# Reading a nanobody interface with a truncated hemoglobin

The starting design is a nanobody modelled against a patch of helices and an adjoining loop on its target, a group 1 truncated hemoglobin from Pseudomonadota. All structures and binding effects described here are computed, and none is measured.

Target sequence: MTTLFEKIGGQASVNAAIDPFYRRVLGDPYVSRFFEGVDMVKQAEKQRTFLTMAFGGPHNYSGLDMRKGHKHLVHEMGLNGTHFDHILAHLRSTLAGLGVGEALIAEVVAVAESTRADVLDL

Starting nanobody: QVQLQESGGGLVQPGGSLRLSCAASGSIFSDSDMGWYRQDPGKGRELVALITTEGGLDYAGSVKGRFTISRDNAKNTVYLEMSSLKPEDTAVYYCNALDWKNKKFIKNFWGQGTQVTVSS

Predicted complex (target, then binder):
């Protein structure tokens, strides 16, 4: 059976999505403030790992690491569900811009949605 | 001191055309992905078109085939050619310069915006 990762184009599609995803996120004033002062060299690797997971690819996802990495954003900077929704919308837009069909976009977004509790420390 | 200066906005009838320009300082321009975003009152800012330092293009689906972004490196200027304009294209259009890739700190500059109004 063909996996989501294979259907969407594997690691090459993940790599193609990173830059346009970040450009959309950084172009959204509502969420871009959470990236002020961030080391983008280190952040790019974290995002490649996250997108690989969302695309159904091989990953070593850790809900604890996800929660730890976002804890100060939630409790000190006010990261909330609306910000998470903006990020999902940017993911959708990015995939649509790359020509991904709606059914596959929905599968990717569902995987990303599954991380909500860990990201928001719920 | 303005780092990005937009011009070319205005009032136009449906089906009309406009050309937006954004002039930048050379140091900002040469290192940045250049883009146009737009925003309706009370709504979020959305990507319209982007051209990378390498010439890569990214367009919103709603403007594909109608809008063209280009950059003139000699003039440190990015352009948005808008054609077949529709009332839903009415917005404030913002120029953006983003130097983010392989950087420890992001450089993200915005212009002041130029109004585009499409109405009969």
């Amino acid at each position: 059976m063909t996996t989501l990762f294979e259907k969407i184009g594997g690691q090459a599609s993940v790599n193609a999505a990173i830059d346009p995803f970040y450009r959309r996120v950084l172009g959204d004033p509502y969420v871009s403030r959470f990236f002020e002062g961030v080391d983008m060299v280190k952040q790019a690797e974290k995002q490649r790992t996250f997108l690989t997971m969302a695309f159904g690819g091989p990953h070593n996802y850790s809900g604890l690491d996800m929660r730890k990495g976002h804890k100060h954003l939630v409790h000190e900077m006010g990261l909330n569900g609306t910000h998470f929704d903006h990020i999902l919308a940017h993911l959708r837009s990015t995939l649509a811009g790359l020509g991904v069909g709606e059914a596959l976009i929905a599968e990717v977004v569902a995987v990303a949605e599954s991380t909500r509790a860990d990201v928001l420390d719920l | 001191q303005v780092q990005l200066q937009e011009s070319g906005g205005g009032l136009v009838q449906p089906g009309g055309s406009l050309r937006l320009s954004c002039a930048a300082s050379g140091s900002i321009f040469s290192d940045s992905d250049m883009g146009w975003y737009r925003q309706d009152p009370g709504k979020g800012r959305e990507l319209v078109a982007l051209i990378t330092t390498e010439g890569g293009l990214d367009y919103a689906g709603s403007v594909k085939g109608r809008f063209t972004i280009s950059r003139d490196n000699a003039k440190n200027t990015v352009y948005l050619e808008m054609s077949s304009l529709k009332p839903e294209d009415t917005a404030v259009y913002y120029c953006n310069a983003l130097d983010w890739k392989n950087k420890k700190f992001i450089k993200n500059f915005w212009g002041q915006g130029t109004q585009v109004t499409v109405s009969s």

Numbering is sequential along each chain and follows no antibody scheme. The binder's Asp33 in CDR1 and Asp58 in CDR2 form salt bridges with target Arg23 and Arg24, respectively. CDR3 lies across target Leu26 and the loop leading to Met40, while several framework residues also touch the target. Each trial edits the baseline, the best design so far, and is compared with it.

## Asp31 to Asn and Leu50 to Gln

What happens when Asp31 to Asn and Leu50 to Gln bring amides into the binder? The pair is expected to enhance affinity and becomes the baseline.

Position 31 makes no lasting target contact in either form, and Gln50 rests against target Arg23 as leucine did. Binder Asp33 and Thr52 now pack against that arginine too, and binder Tyr59 gains a backbone hydrogen bond to target Arg24, although some contacts elsewhere disappear. A polar neighbour may suit arginine better, but neither replacement can be credited alone.

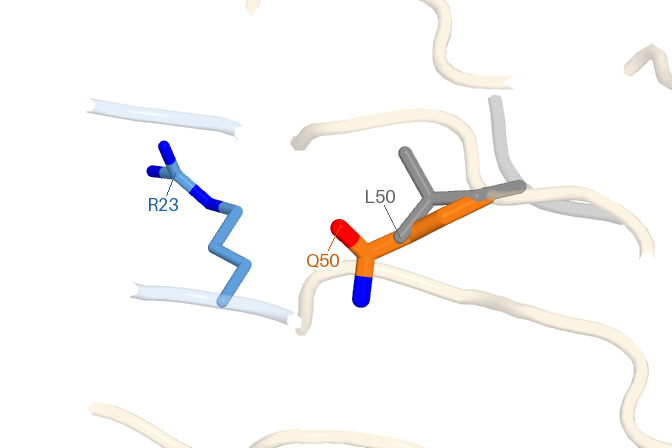
Leu50 to Gln, with the old side chain in gray, the new one in orange and target Arg23 in blue. Each close-up shows one of several predicted models, with close polar atoms joined by dashes; a bond that most other predictions lack is treated as absent in the text.

## Lys104 to Gly and Phe105 to Asn

How does CDR3 take Lys104 to Gly together with Phe105 to Asn? The variant is predicted to bind more weakly and is set aside.

In the baseline, Lys104 lies against target Gly37 and Val38, while Phe105 nestles among target Leu26, Ser32, Phe35 and Glu36. Their smaller successors only graze the target. Lost packing is a likely cause, though the share of each replacement is unknown.

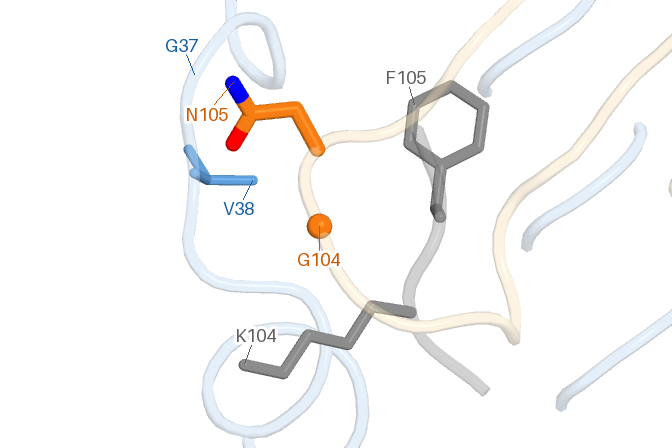
Lys104 to Gly and Phe105 to Asn near target Gly37 and Val38, with the old binder overlaid on the new pose.

## Lys103 to Arg

Does Lys103 to Arg, which keeps the positive charge, make a difference? It gives a poorer predicted binder, so lysine stays.

Arginine retains the backbone hydrogen bond with target Met40 and adds a salt bridge to target Asp19. Among other shifts, however, binder Asp33 and Thr52 stop packing against target Arg23. A local gain may be outweighed by changes across the interface.

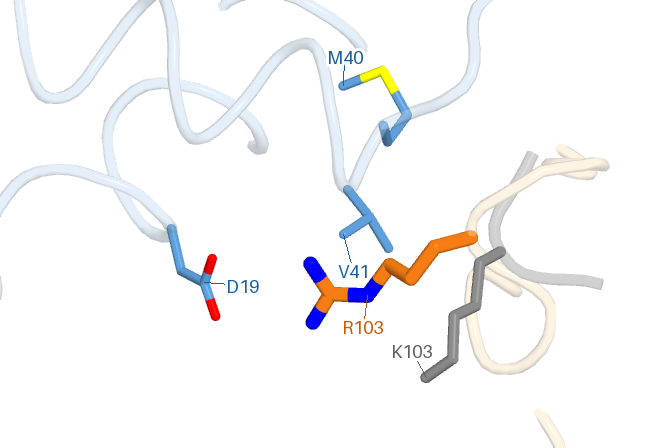
Lys103 to Arg beside target Asp19, Met40 and Val41.

## Thr53 to Ile

What does Thr53 to Ile do in CDR2? It is predicted to be advantageous and is carried forward.

Both side chains branch close to the backbone, but isoleucine is larger and nonpolar. Neither touches the target consistently, so the contacts do not explain the gain.

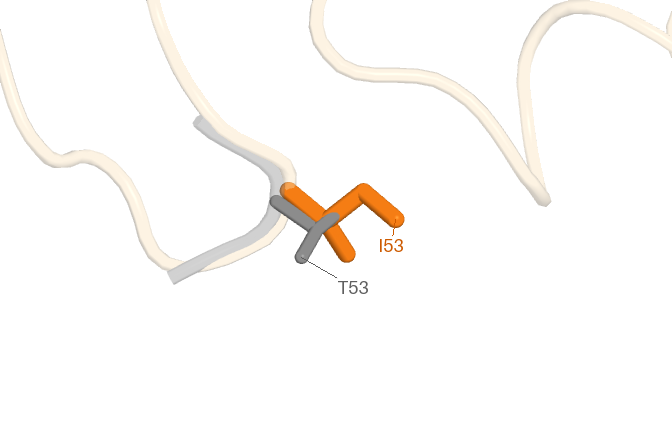
Thr53 to Ile, with no target residue near enough to draw.

## Asp58 to Ala

What follows from trimming the binder's Asp58 to Ala? This is expected to reduce affinity sharply, and the baseline stands.

Aspartate packs against target Pro20 and pairs with the positive charge of target Arg24. With alanine, the nanobody cannot be placed reliably on the target, which suggests that the salt bridge helps anchor it.

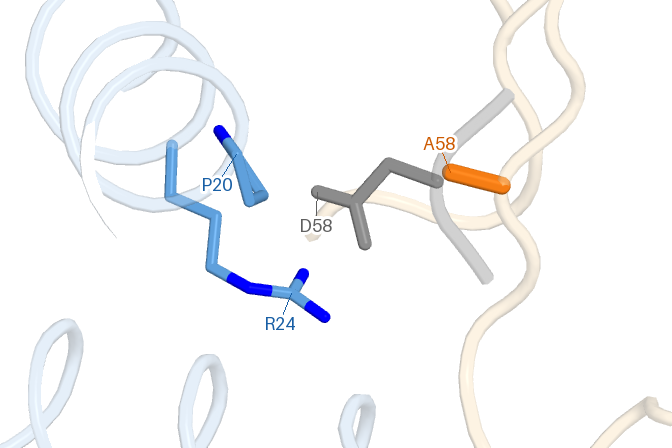
Asp58 to Ala with target Pro20 and Arg24.

## Gln50 to Asp

How does the binder fare with an added negative charge, from Gln50 to Asp? It is predicted to bind far more weakly, so glutamine remains.

Asp50 keeps the packing against target Arg23 and forms a salt bridge with it, but binder Asp33 loses both its bridge and its packing there. The acids may compete for the same arginine, so that the new interaction displaces an existing one.

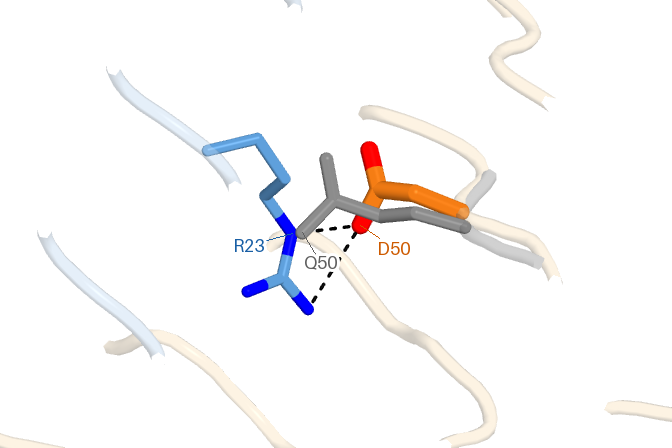
Gln50 to Asp next to target Arg23.

## Phe105 to Tyr

What comes of Phe105 to Tyr, which adds a hydroxyl to a CDR3 ring? The result is far inferior by the score and is dropped.

Besides packing among target Leu26, Ser32, Phe35 and Glu36, Phe105 makes backbone hydrogen bonds with target Gly37 and Val38. Tyrosine merely leans on Gly37. Its hydroxyl may lack room or a polar partner where the ring sat.

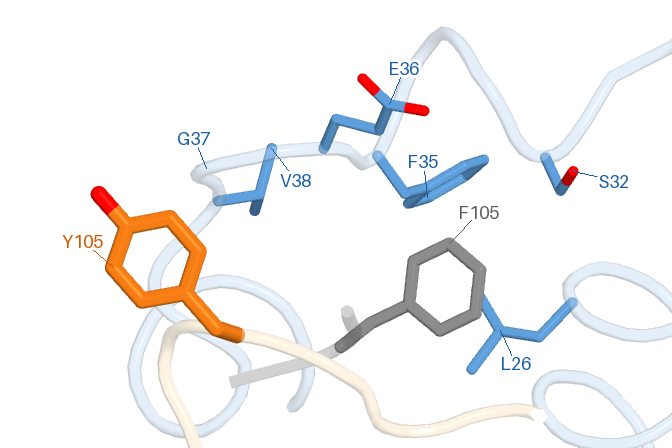
Phe105 to Tyr with target Leu26, Ser32 and Phe35 through Val38.

## Asp33 to Asn and Tyr59 to Asp

What if Asp33 to Asn removes a binder charge while Tyr59 to Asp adds one? The combination is predicted to be severely damaging and is not kept.

Asp33 supplied a salt bridge to target Arg23, and Tyr59 a backbone hydrogen bond to target Arg24. The variant has no dependable modelled position. Neutral asparagine cannot preserve the bridge, but either replacement could be responsible.

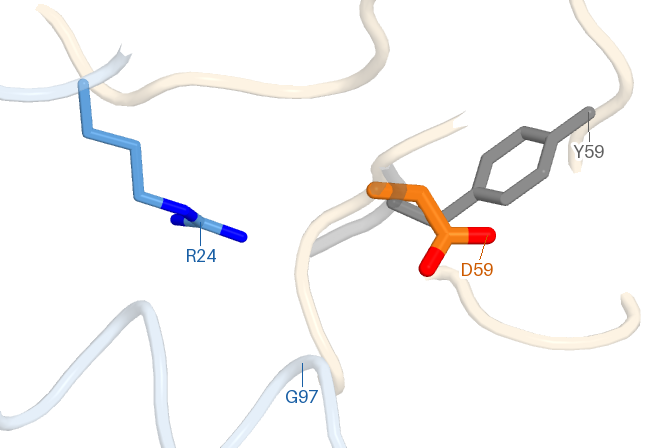
Tyr59 to Asp near target Arg24 and Gly97, with the variant superimposed on the earlier design's pose.

## Phe105 to Val

How does Phe105 to Val, one hydrophobic side chain for another, turn out? It makes a much poorer predicted binder, and phenylalanine stays.

Valine holds none of the ring's packing or the backbone bonds to target Gly37 and Val38. It is probably too short to fill the site beside target Leu26 and Phe35.

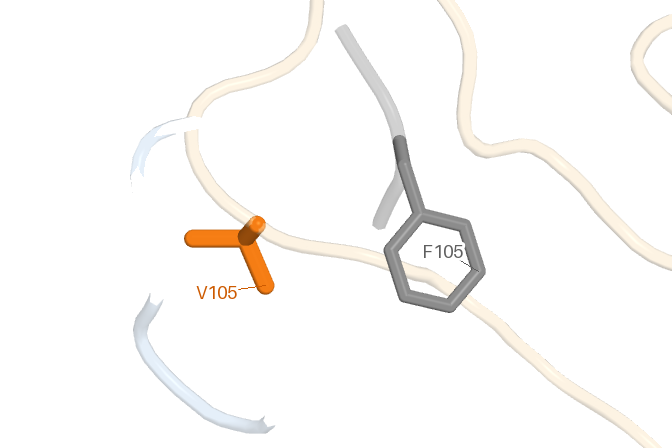
Phe105 to Val, with the old binder overlaid on the new pose and no target residue within drawing range.

## Leu98 to Phe and Lys104 to Ile

What results when Leu98 to Phe and Lys104 to Ile make CDR3 more hydrophobic? Together they are expected to reduce affinity greatly, leaving the baseline unchanged.

Leu98 sat against target Arg23 and Leu26, and Lys104 against target Gly37 and Val38. Extra bulk or branching might disturb this fit, but the variant's placement is too uncertain to show a cause.

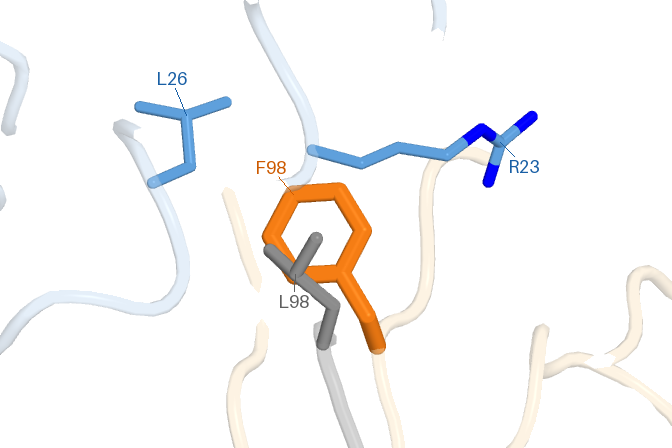
Leu98 to Phe with target Arg23 and Leu26.

## Asp99 to Tyr

Does Asp99 to Tyr, trading a CDR3 acid for an aromatic ring, matter? The variant is predicted to bind more tightly and becomes the baseline.

Neither residue has a persistent contact with the target. An effect on the loop's shape is conceivable, but the contacts leave the result unexplained.

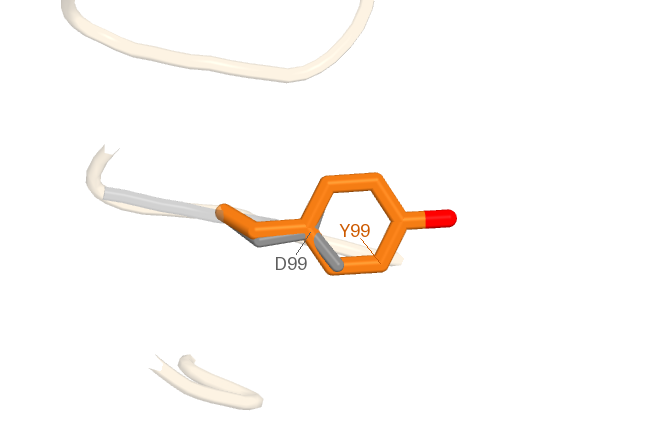
Asp99 to Tyr, with no target residue close enough to appear.

## Phe105 to Tyr alongside Tyr99

With Tyr99 now in the binder, how does Phe105 to Tyr fare? It is again predicted to be strongly damaging and is discarded.

Tyr105 lies along target Gly37, Val38 and Asp39, giving up phenylalanine's backbone bonds and its seat by target Leu26 and Phe35. On either baseline, the hydroxyl seems to keep the ring out of that site.

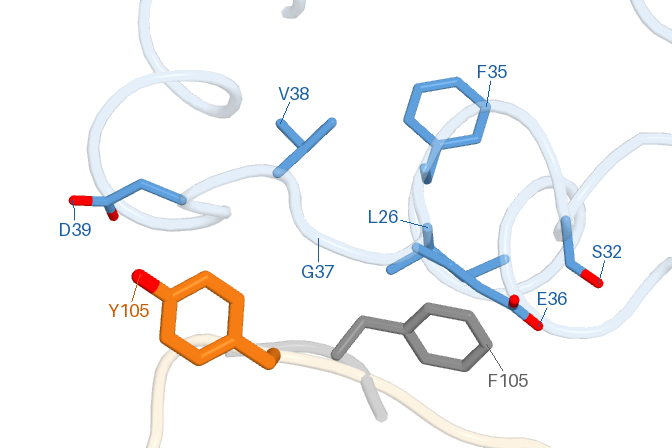
Phe105 to Tyr with target Leu26, Ser32 and Phe35 through Asp39.

## Phe105 to Met

What does Phe105 to Met, with its long, flexible side chain, do to the binder? It is predicted to bind much more weakly, so the baseline holds.

Methionine still reaches target Leu26 and Glu36 and keeps the backbone bond with Gly37, but loses target Ser32, Phe35 and Val38. A slender chain apparently cannot stand in for a flat aromatic face.

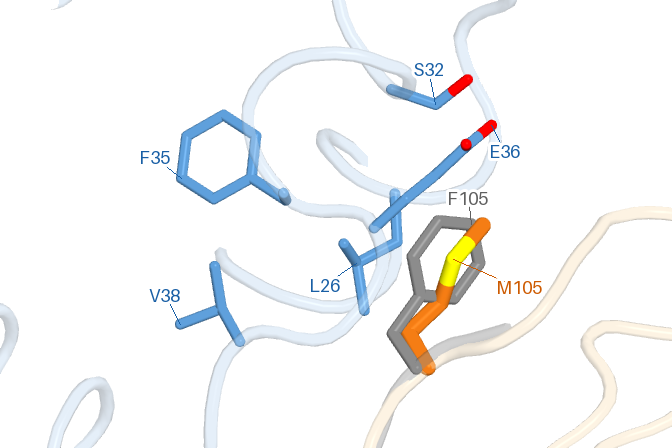
Phe105 to Met among target Leu26, Ser32, Phe35, Glu36 and Val38.

## Ile106 to Val

What is the effect of shortening the binder's Ile106 to Val? It is predicted to be tolerated, with about the same result as the baseline, which keeps isoleucine.

Both residues only brush target Glu36, so the missing methyl group probably has little packing to lose.

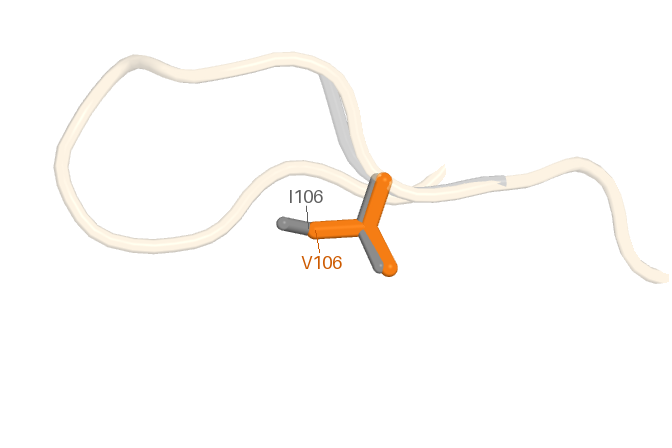
Ile106 to Val, with no target residue near enough to show.

## Phe105 to Gly

Where does Phe105 to Gly, removing the side chain altogether, leave the binder? It is far inferior by the score, and the replacement is rejected.

Without the ring that met target Leu26 and Phe35, no convincing bound arrangement emerges. Lost packing and a more flexible backbone could both contribute.

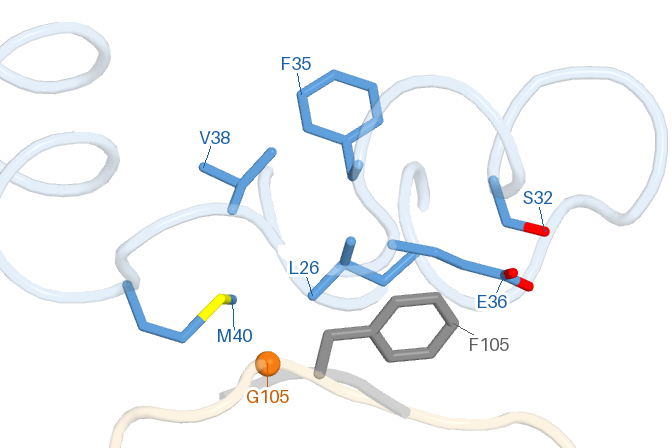
Phe105 to Gly with target Leu26, Ser32, Phe35, Glu36, Val38 and Met40.

## Asp58 to Tyr and Asn108 to His

How do the rings introduced by Asp58 to Tyr and Asn108 to His affect the design? They yield a far poorer predicted binder and are not adopted.

Binder Asp58 bridged to target Arg24, and binder Asn108 hydrogen-bonded to the backbone of target Leu26. The variant's position on the target is unresolved. This echoes Asp58 to Ala, though histidine's part cannot be separated out.

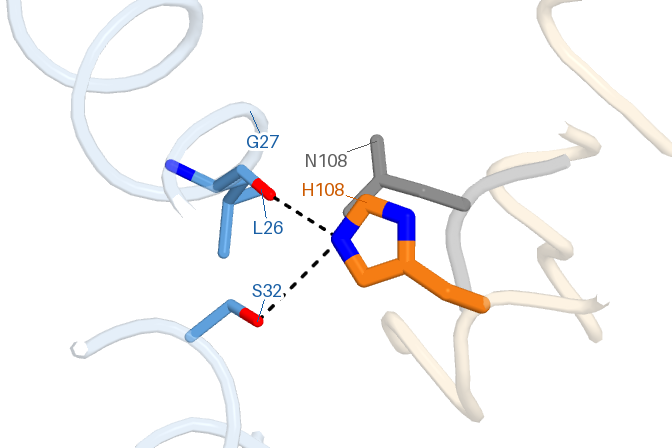
Asn108 to His near target Leu26, Gly27 and Ser32.

## The resulting design

The best design carries Asp31 to Asn, Leu50 to Gln, Thr53 to Ile and Asp99 to Tyr. It is a far better predicted binder than the start, and its interface is modelled with confidence.

Final nanobody: QVQLQESGGGLVQPGGSLRLSCAASGSIFSNSDMGWYRQDPGKGRELVAQITIEGGLDYAGSVKGRFTISRDNAKNTVYLEMSSLKPEDTAVYYCNALYWKNKKFIKNFWGQGTQVTVSS

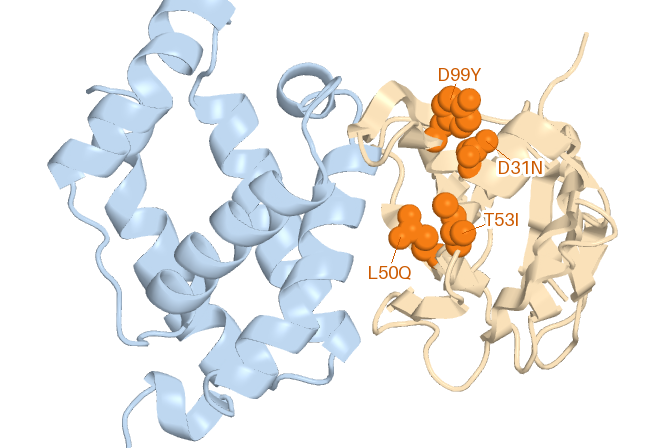
The whole final complex, with the target in pale blue, the binder in pale orange and the side chains that differ from the start as orange spheres.

## What this target wants from a binder

The predictions favor acidic side chains at binder positions 33 and 58, facing target Arg23 and Arg24, with the most direct evidence for Asp58. Beside Asp33, they prefer neutral glutamine at position 50 to another aspartate. They also favor binder Ile53 and Tyr99, for reasons the contacts do not reveal.

In CDR3, the predictions strongly favor phenylalanine at position 105, with its ring against target Leu26 and Phe35 and its backbone bonded to the target loop. Binder Leu98 and Trp100 supply further hydrophobic packing and Asn108 a hydrogen bond, though none is tested alone. Lysine is preferred to arginine at binder position 103, while position 106 accepts isoleucine or valine. The changes to avoid, by these predictions, are removing the acid at 58, shrinking or hydroxylating the ring at 105, and adding a salt bridge at the expense of established contacts around target Arg23.